# Side-chain changes in a minibinder against a META domain-containing protein

A surface of exposed strands and loops poses a chemical dilemma: a binder must cover its nonpolar patches without leaving nearby charges and backbone groups stripped of water and unpaired. This problem arose for a 71-residue minibinder directed at a META domain-containing protein from Roseibacterium beibuensis. All structures and outcomes here came from prediction, and none from an assay.

Target sequence: MHRISIALAIAMTVPPAAFANGDDLPPQLVGPDWQVLQIGDEDLPEDVEVTLTMGEDGRLAGAGGCNRYFAGYEVTDGTISVAEIASTMMACEEARMALERRYFDALSRVETYAFDEDGLLVLSDADGVAITARAGDAEED

Starting binder sequence: GNFLPPGGERLQRIVYEIERIVEEAKNRGESIEEVKRKLARFLEENAESEKEYISLLAFAYDLLIYVFRRR

A model of the two together, with the target as the first chain:
């Protein structure tokens, strides 16, 4: 699991020609509208939308379940770091606010990114998988 | 371990002020064009780099559209 999957994911997601030395932004990661499926090992409720978009300008933004949020990010060779998250201050029901807090906490701790064999984005912290997301279909909206 | 430099309180104040600008402008019936100008001026004065300015402006415009179309 750990050694073979990691090597294949890195080879498939970081080809030398795609972002060698000029831009440090991998094209598979930057641009898609990622839809979060899991925080840790817990699935999101079906009626809650948590999203994540990484822009070419070092911006990370999306919907956190209740509020919209903004942060800075940096990526280098399979690592990712997120600046402190800033969000709007709307109030939602308690379940959504709790989910949003879990999401922001998880996002603030990520240290690595990879893509699994299904193309899901896996963001991990020091202890394991923190966030799992799939690419959204931007053209379907 | 690795940690990012402090910036969360500053960015949170910027995001809060963006939200306030947009909400008050909706309440006053300002046009989207007027609000875009206000947001750009605010961010020119508060963003610390051109990269940050562009990023925050994109965020601000997305929020503006969301709030102005909300009923």

In the starting model, binder helix 1 lay along the target loop from E84 to M89, while helix 3 met target D57 and the strand residues R68, Y69 and F70. Each mutant was made from, and compared with, the best design so far, called the incumbent. Residues belong to the binder unless assigned to the target.

## G8A and F59L

The G8A/F59L mutant ranked far worse than the start and was discarded. The backbone of loop residue G8 had hydrogen-bonded to target E84, and F59 in helix 3 had rested against target R68, Y69 and F70. No reliable pose emerged. Leucine may have covered the strand less well, but the two effects were not separated.

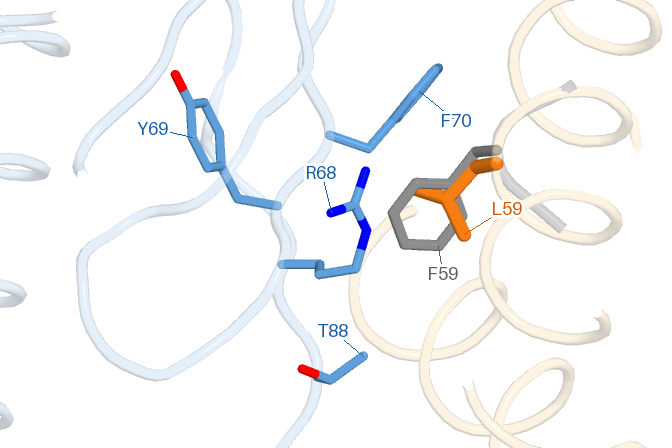
F59L laid onto the earlier pose, with the old side chain gray, the new one orange and target R68, Y69, F70 and T88 blue. These views use one predicted model apiece and draw its polar contacts as dashes; some don't hold up in repeat predictions, and the text doesn't count them.

## L4T, V15L and E19N

Together, L4T, V15L and E19N were predicted to impair binding severely. Loop residue L4 had no stable partner, but in helix 1, V15 had touched target A86 and S87, and E19 had met target T88 and hydrogen-bonded to the backbone of target M89. The mutant could not be placed with confidence, leaving the responsible change unknown.

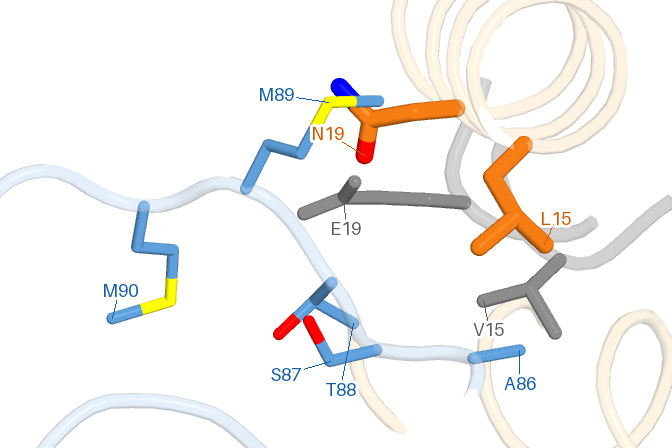
V15L and E19N near target A86 to M90.

## S55Q

With S55Q, predicted affinity increased greatly, and this mutant became the incumbent. In helix 3, serine had hydrogen-bonded to target D57 and touched target F70. Glutamine bonded to the backbone of target D57 and lay against target D57, G58, R59 and F70. The pose shifted, and D62 gained a salt bridge to target R59. The longer side chain probably helped by covering more surface while still pairing its polar tip.

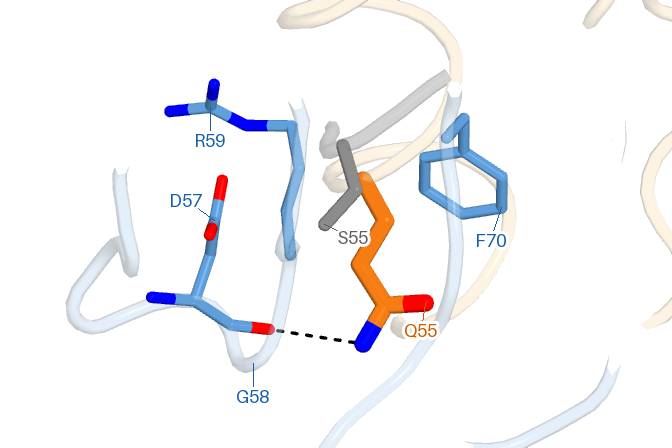
S55Q with target D57, G58, R59 and F70.

## Q12S and K51L

The calculation strongly disfavored Q12S with K51L and gave no dependable pose. Q12 in helix 1 had covered target A86 and hydrogen-bonded to the backbone of target S87, whereas K51 in helix 3 had only grazed target N21 and D57. Serine's shorter reach was a plausible, unproven cause.

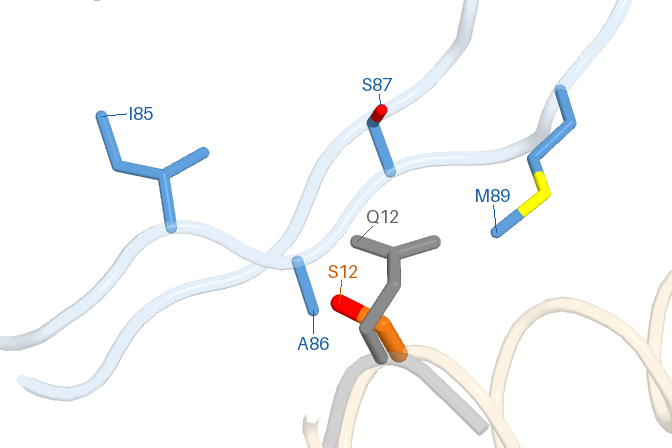
Q12S beside target I85, A86, S87 and M89.

## N2Q, E19K and A58K

The modelled interface deteriorated sharply with N2Q, E19K and A58K, and no convincing complex formed. Loop residue N2 had made no lasting contact. Lysine at 19 could not accept a hydrogen bond from the backbone of target M89, and lysine at 58 put a positive charge where alanine had touched target R59. Either could have been costly.

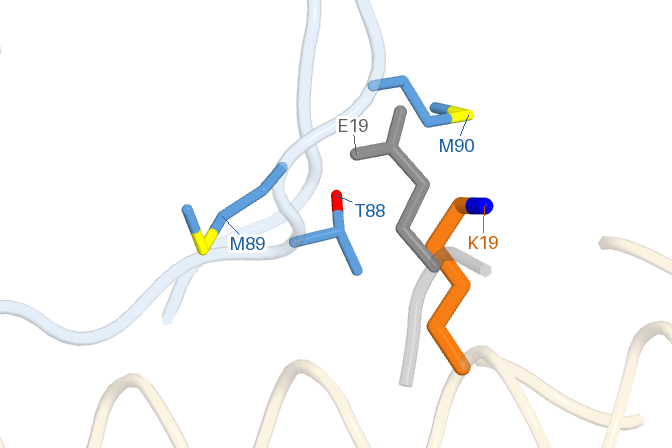
E19K near target T88, M89 and M90.

## E45R and E52L

Combining E45R and E52L was predicted to improve binding, and both were carried forward. Position 45 in helix 2 had no consistent target contact before or after. Position 52 in helix 3 had also lacked one, but leucine there settled against target F70. Added nonpolar cover for this ring was the likelier explanation, although neither change was tested alone.

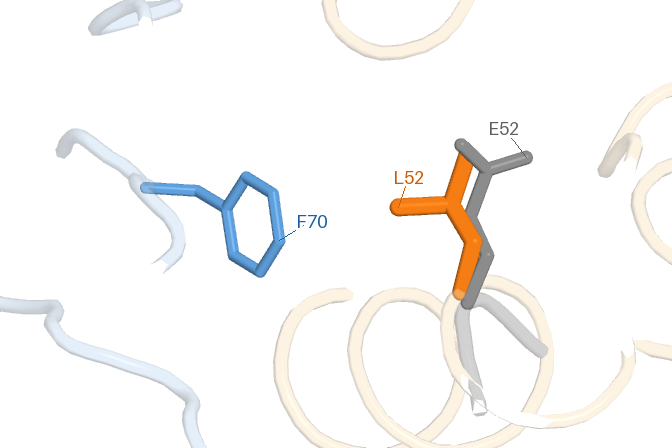
E52L beside target F70.

## Q12H and E19R

Predicted affinity fell steeply with Q12H and E19R, and the pose became uncertain. Both original residues had hydrogen-bonded to the target loop's backbone, Q12 at S87 and E19 at M89. Histidine might not have matched glutamine's geometry, and arginine replaced an acceptor with a bulky cation.

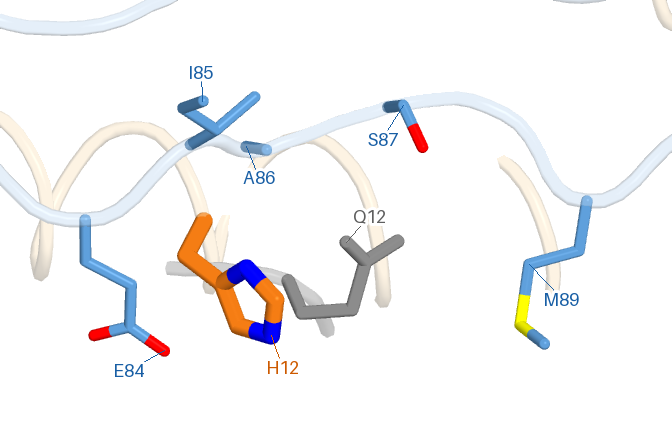
Q12H near target E84 to S87 and M89.

## E19K and F59H

The E19K/F59H mutant ranked far below the incumbent, without a trustworthy pose. It reversed the charge beside target T88 and M89 and put a smaller, more polar ring where F59 had met target Y69 and F70. With both interface helices altered, neither change could be singled out.

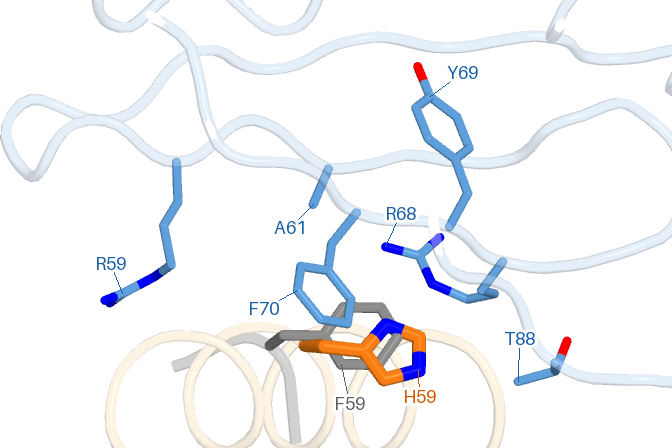
F59H among target R59, A61, R68, Y69, F70 and T88.

## D62Q

D62Q alone was predicted to impair binding greatly. Aspartate in helix 3 had formed the salt bridge with target R59; glutamine merely brushed target F70 and A86 in a different pose. The charge pair therefore appeared to help fix the binder's orientation.

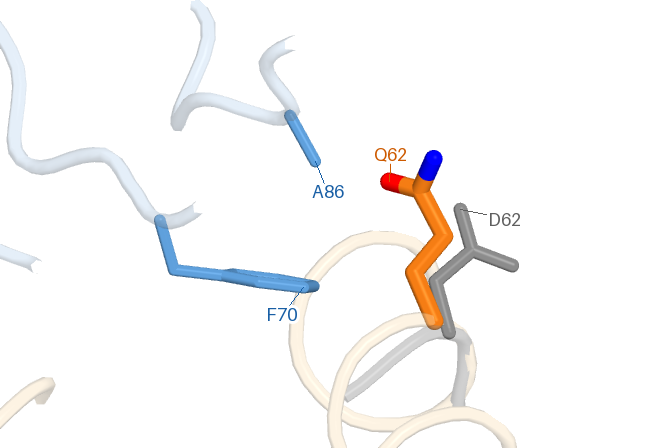
D62Q with target F70 and A86, the old binder laid onto the new pose.

## I54M and L56K

The pair I54M and L56K was heavily disfavored by the calculation, which found no secure placement. In helix 3, I54 had scarcely reached target D57, while L56 had leaned on target F70. Introducing a charge into that nonpolar contact seemed the more probable cause.

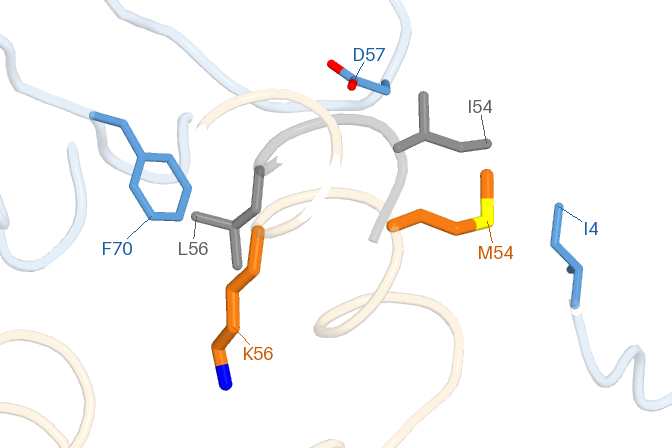
L56K and I54M with target I4, D57 and F70.

## F59Q

With F59Q, the modelled interface deteriorated drastically. Phenylalanine had lain against target Y69 and F70, and the glutamine mutant had no credible pose. This single change suggested that the strand required a broad hydrophobic face, consistent with the earlier mutants carrying leucine or histidine here.

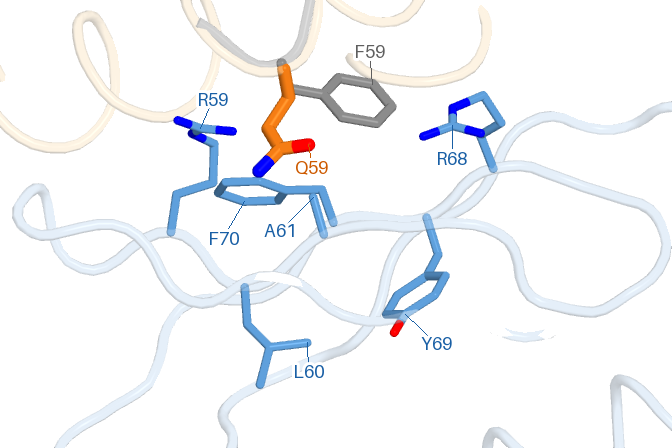
F59Q laid onto the earlier pose, near target R59 to A61 and R68 to F70.

## E9Y, L52H and R70Y

The mutant carrying E9Y, L52H and R70Y ranked worse. Loop position 9 grazed target E84 as either residue, and position 70 lost a faint contact with target M90. Histidine at 52 gave up leucine's contact with target F70, which supported, without proving, the value of that leucine.

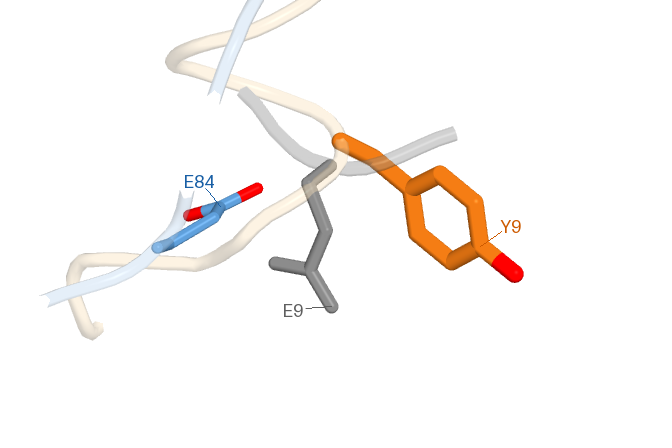
E9Y beside target E84.

## L11Q and I54L

Predicted affinity decreased greatly with L11Q and I54L. In helix 1, L11 had spanned target F70, E84 and A86, but glutamine retained only the ring contact. Position 54 no longer brushed target D57. Although F59 gained contact with target R68, Q55 lost its packing against target G58, and A58 its packing against target R59. A polar group beside target F70 may have unsettled the interface.

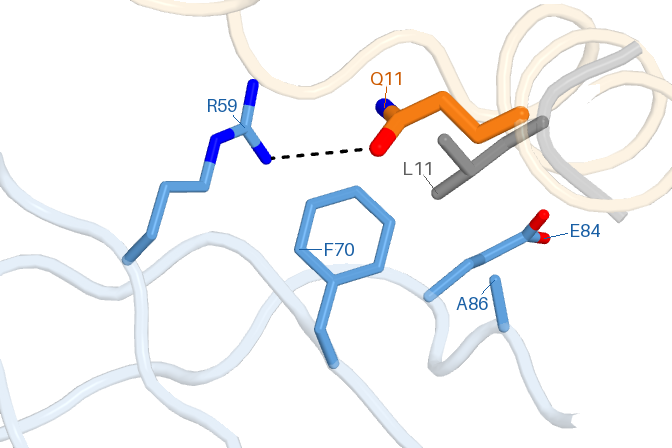
L11Q with target R59, F70, E84 and A86.

## E19D and Y66E

E19D with Y66E left predicted affinity essentially unchanged and was not adopted. Aspartate still touched target T88 but lost the hydrogen bond to the backbone of target M89, and position 66 in helix 3 lost contact with target R68. Neither interaction seemed essential, so the missing bond alone was unlikely to explain the earlier mutants at position 19.

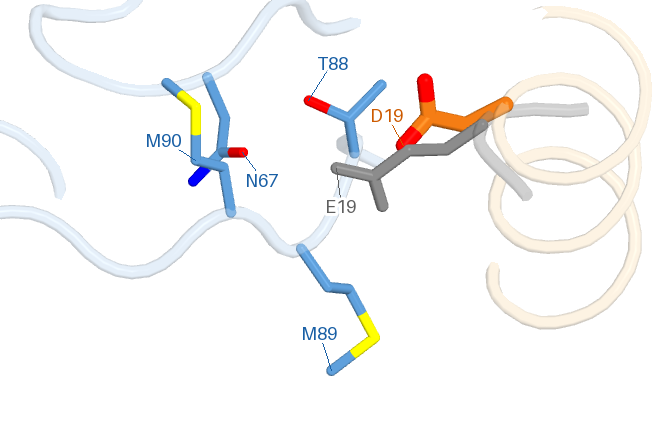
E19D near target N67, T88, M89 and M90.

## G8M, E9S and E19D

The modelled interface improved with G8M, E9S and E19D, giving a new incumbent. G8 had by then no regular partner, whereas methionine reached target M89. Serine hydrogen-bonded to target E84, which glutamate had only skimmed, and may also have relieved repulsion between the acids. D19 again kept target T88 but not the backbone bond. The new loop contacts probably supplied the gain, though their shares were unresolved.

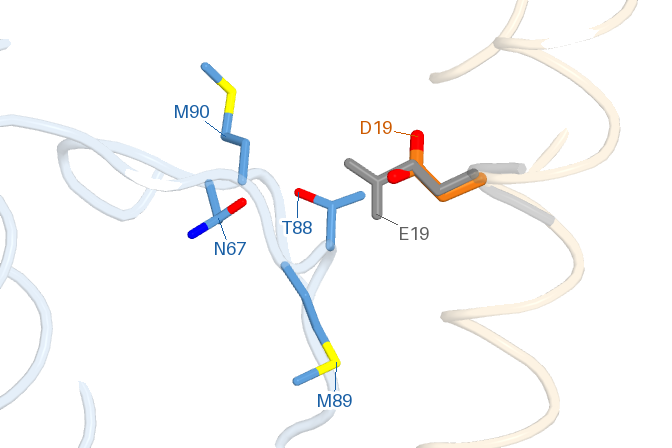
E19D with target N67, T88, M89 and M90.

## M8Y, L11I and A58I

The M8Y/L11I/A58I mutant ranked about level with the incumbent, which was retained. Y8 still met target M89, now joined by L4, and I58 still met target R59. I11 kept target F70 but not E84 or A86, and Q55 lost a hydrogen bond to the backbone of target G58. Since isoleucine and glutamine at 11 shed the same contacts, polarity may have mattered more than reach there, although accompanying changes clouded the comparison.

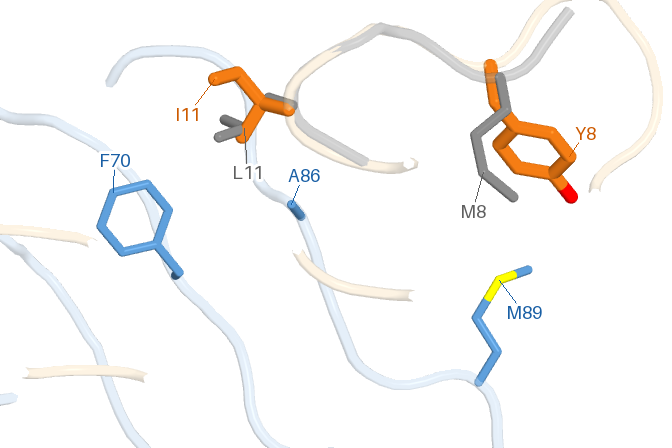
L11I and M8Y with target F70, A86 and M89, the old binder laid onto the new pose.

## V15T

The calculation strongly disfavored V15T. Threonine touched target A86 and S87 just as valine had, yet Q55 lost its packing against target G58 and F70. The local contacts did not explain so large an effect; one possibility was the cost of burying a hydroxyl in place of a methyl group.

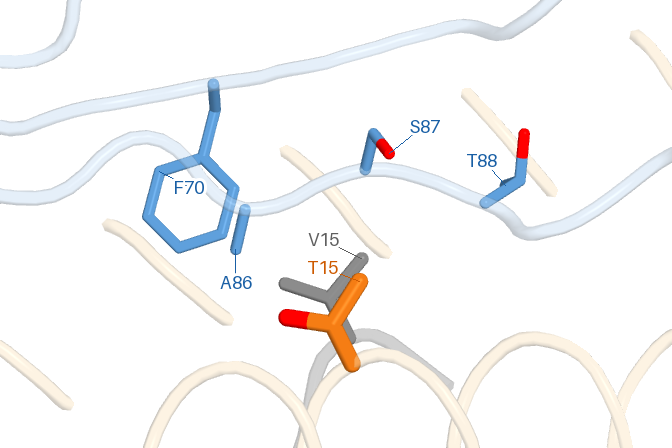
V15T with target F70, A86, S87 and T88.

## F59W

F59W had no appreciable effect on predicted binding and was not kept. Tryptophan preserved the contacts with target Y69 and F70, reached target T88 and hydrogen-bonded to the backbone of target Y69. The site apparently accommodated either large aromatic, and the extra contacts brought no clear benefit.

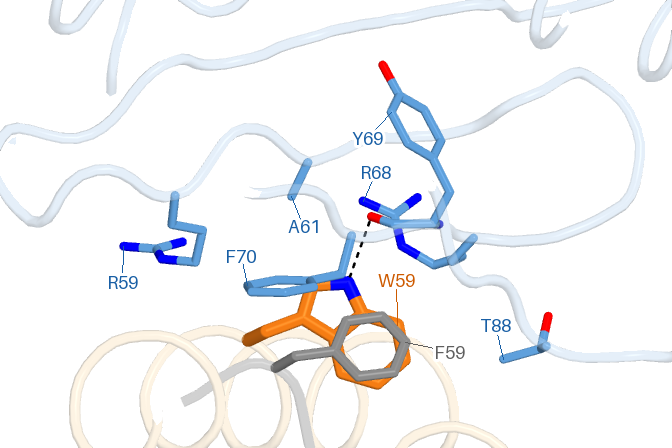
F59W among target R59, A61, R68, Y69, F70 and T88.

## The final design and the preferences of the site

The best design carried G8M, E9S, E19D, E45R, E52L and S55Q. It ranked far better than the start, and its interface was predicted with confidence.

Final binder sequence: GNFLPPGMSRLQRIVYEIDRIVEEAKNRGESIEEVKRKLARFLERNAESEKLYIQLLAFAYDLLIYVFRRR

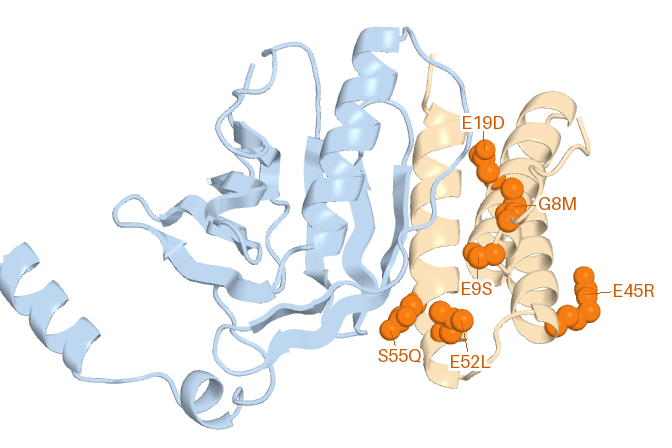
The final complex, with the target pale blue, the binder pale orange and side chains that differ from the start as orange spheres.

Single changes gave the firmest guidance. The predictions favored glutamine at 55 against the backbone of target D57 and G58, aspartate at 62 opposite target R59, phenylalanine or tryptophan at 59 on target Y69 and F70, and valine at 15 against target A86 and S87. Combined changes pointed more tentatively to aliphatic residues at 11, 52 and 56 around target F70, glutamine at 12 for the backbone of target S87, either acid at 19 beside target T88, a sizeable hydrophobe at 8 on target M89, and serine at 9 for target E84.

The calculation argued against polar replacements at 15 or 59 and against neutralizing D62. Less conclusively, it also disfavored polar or charged residues at 11, 52 and 56, and positive charge at 19 or 58.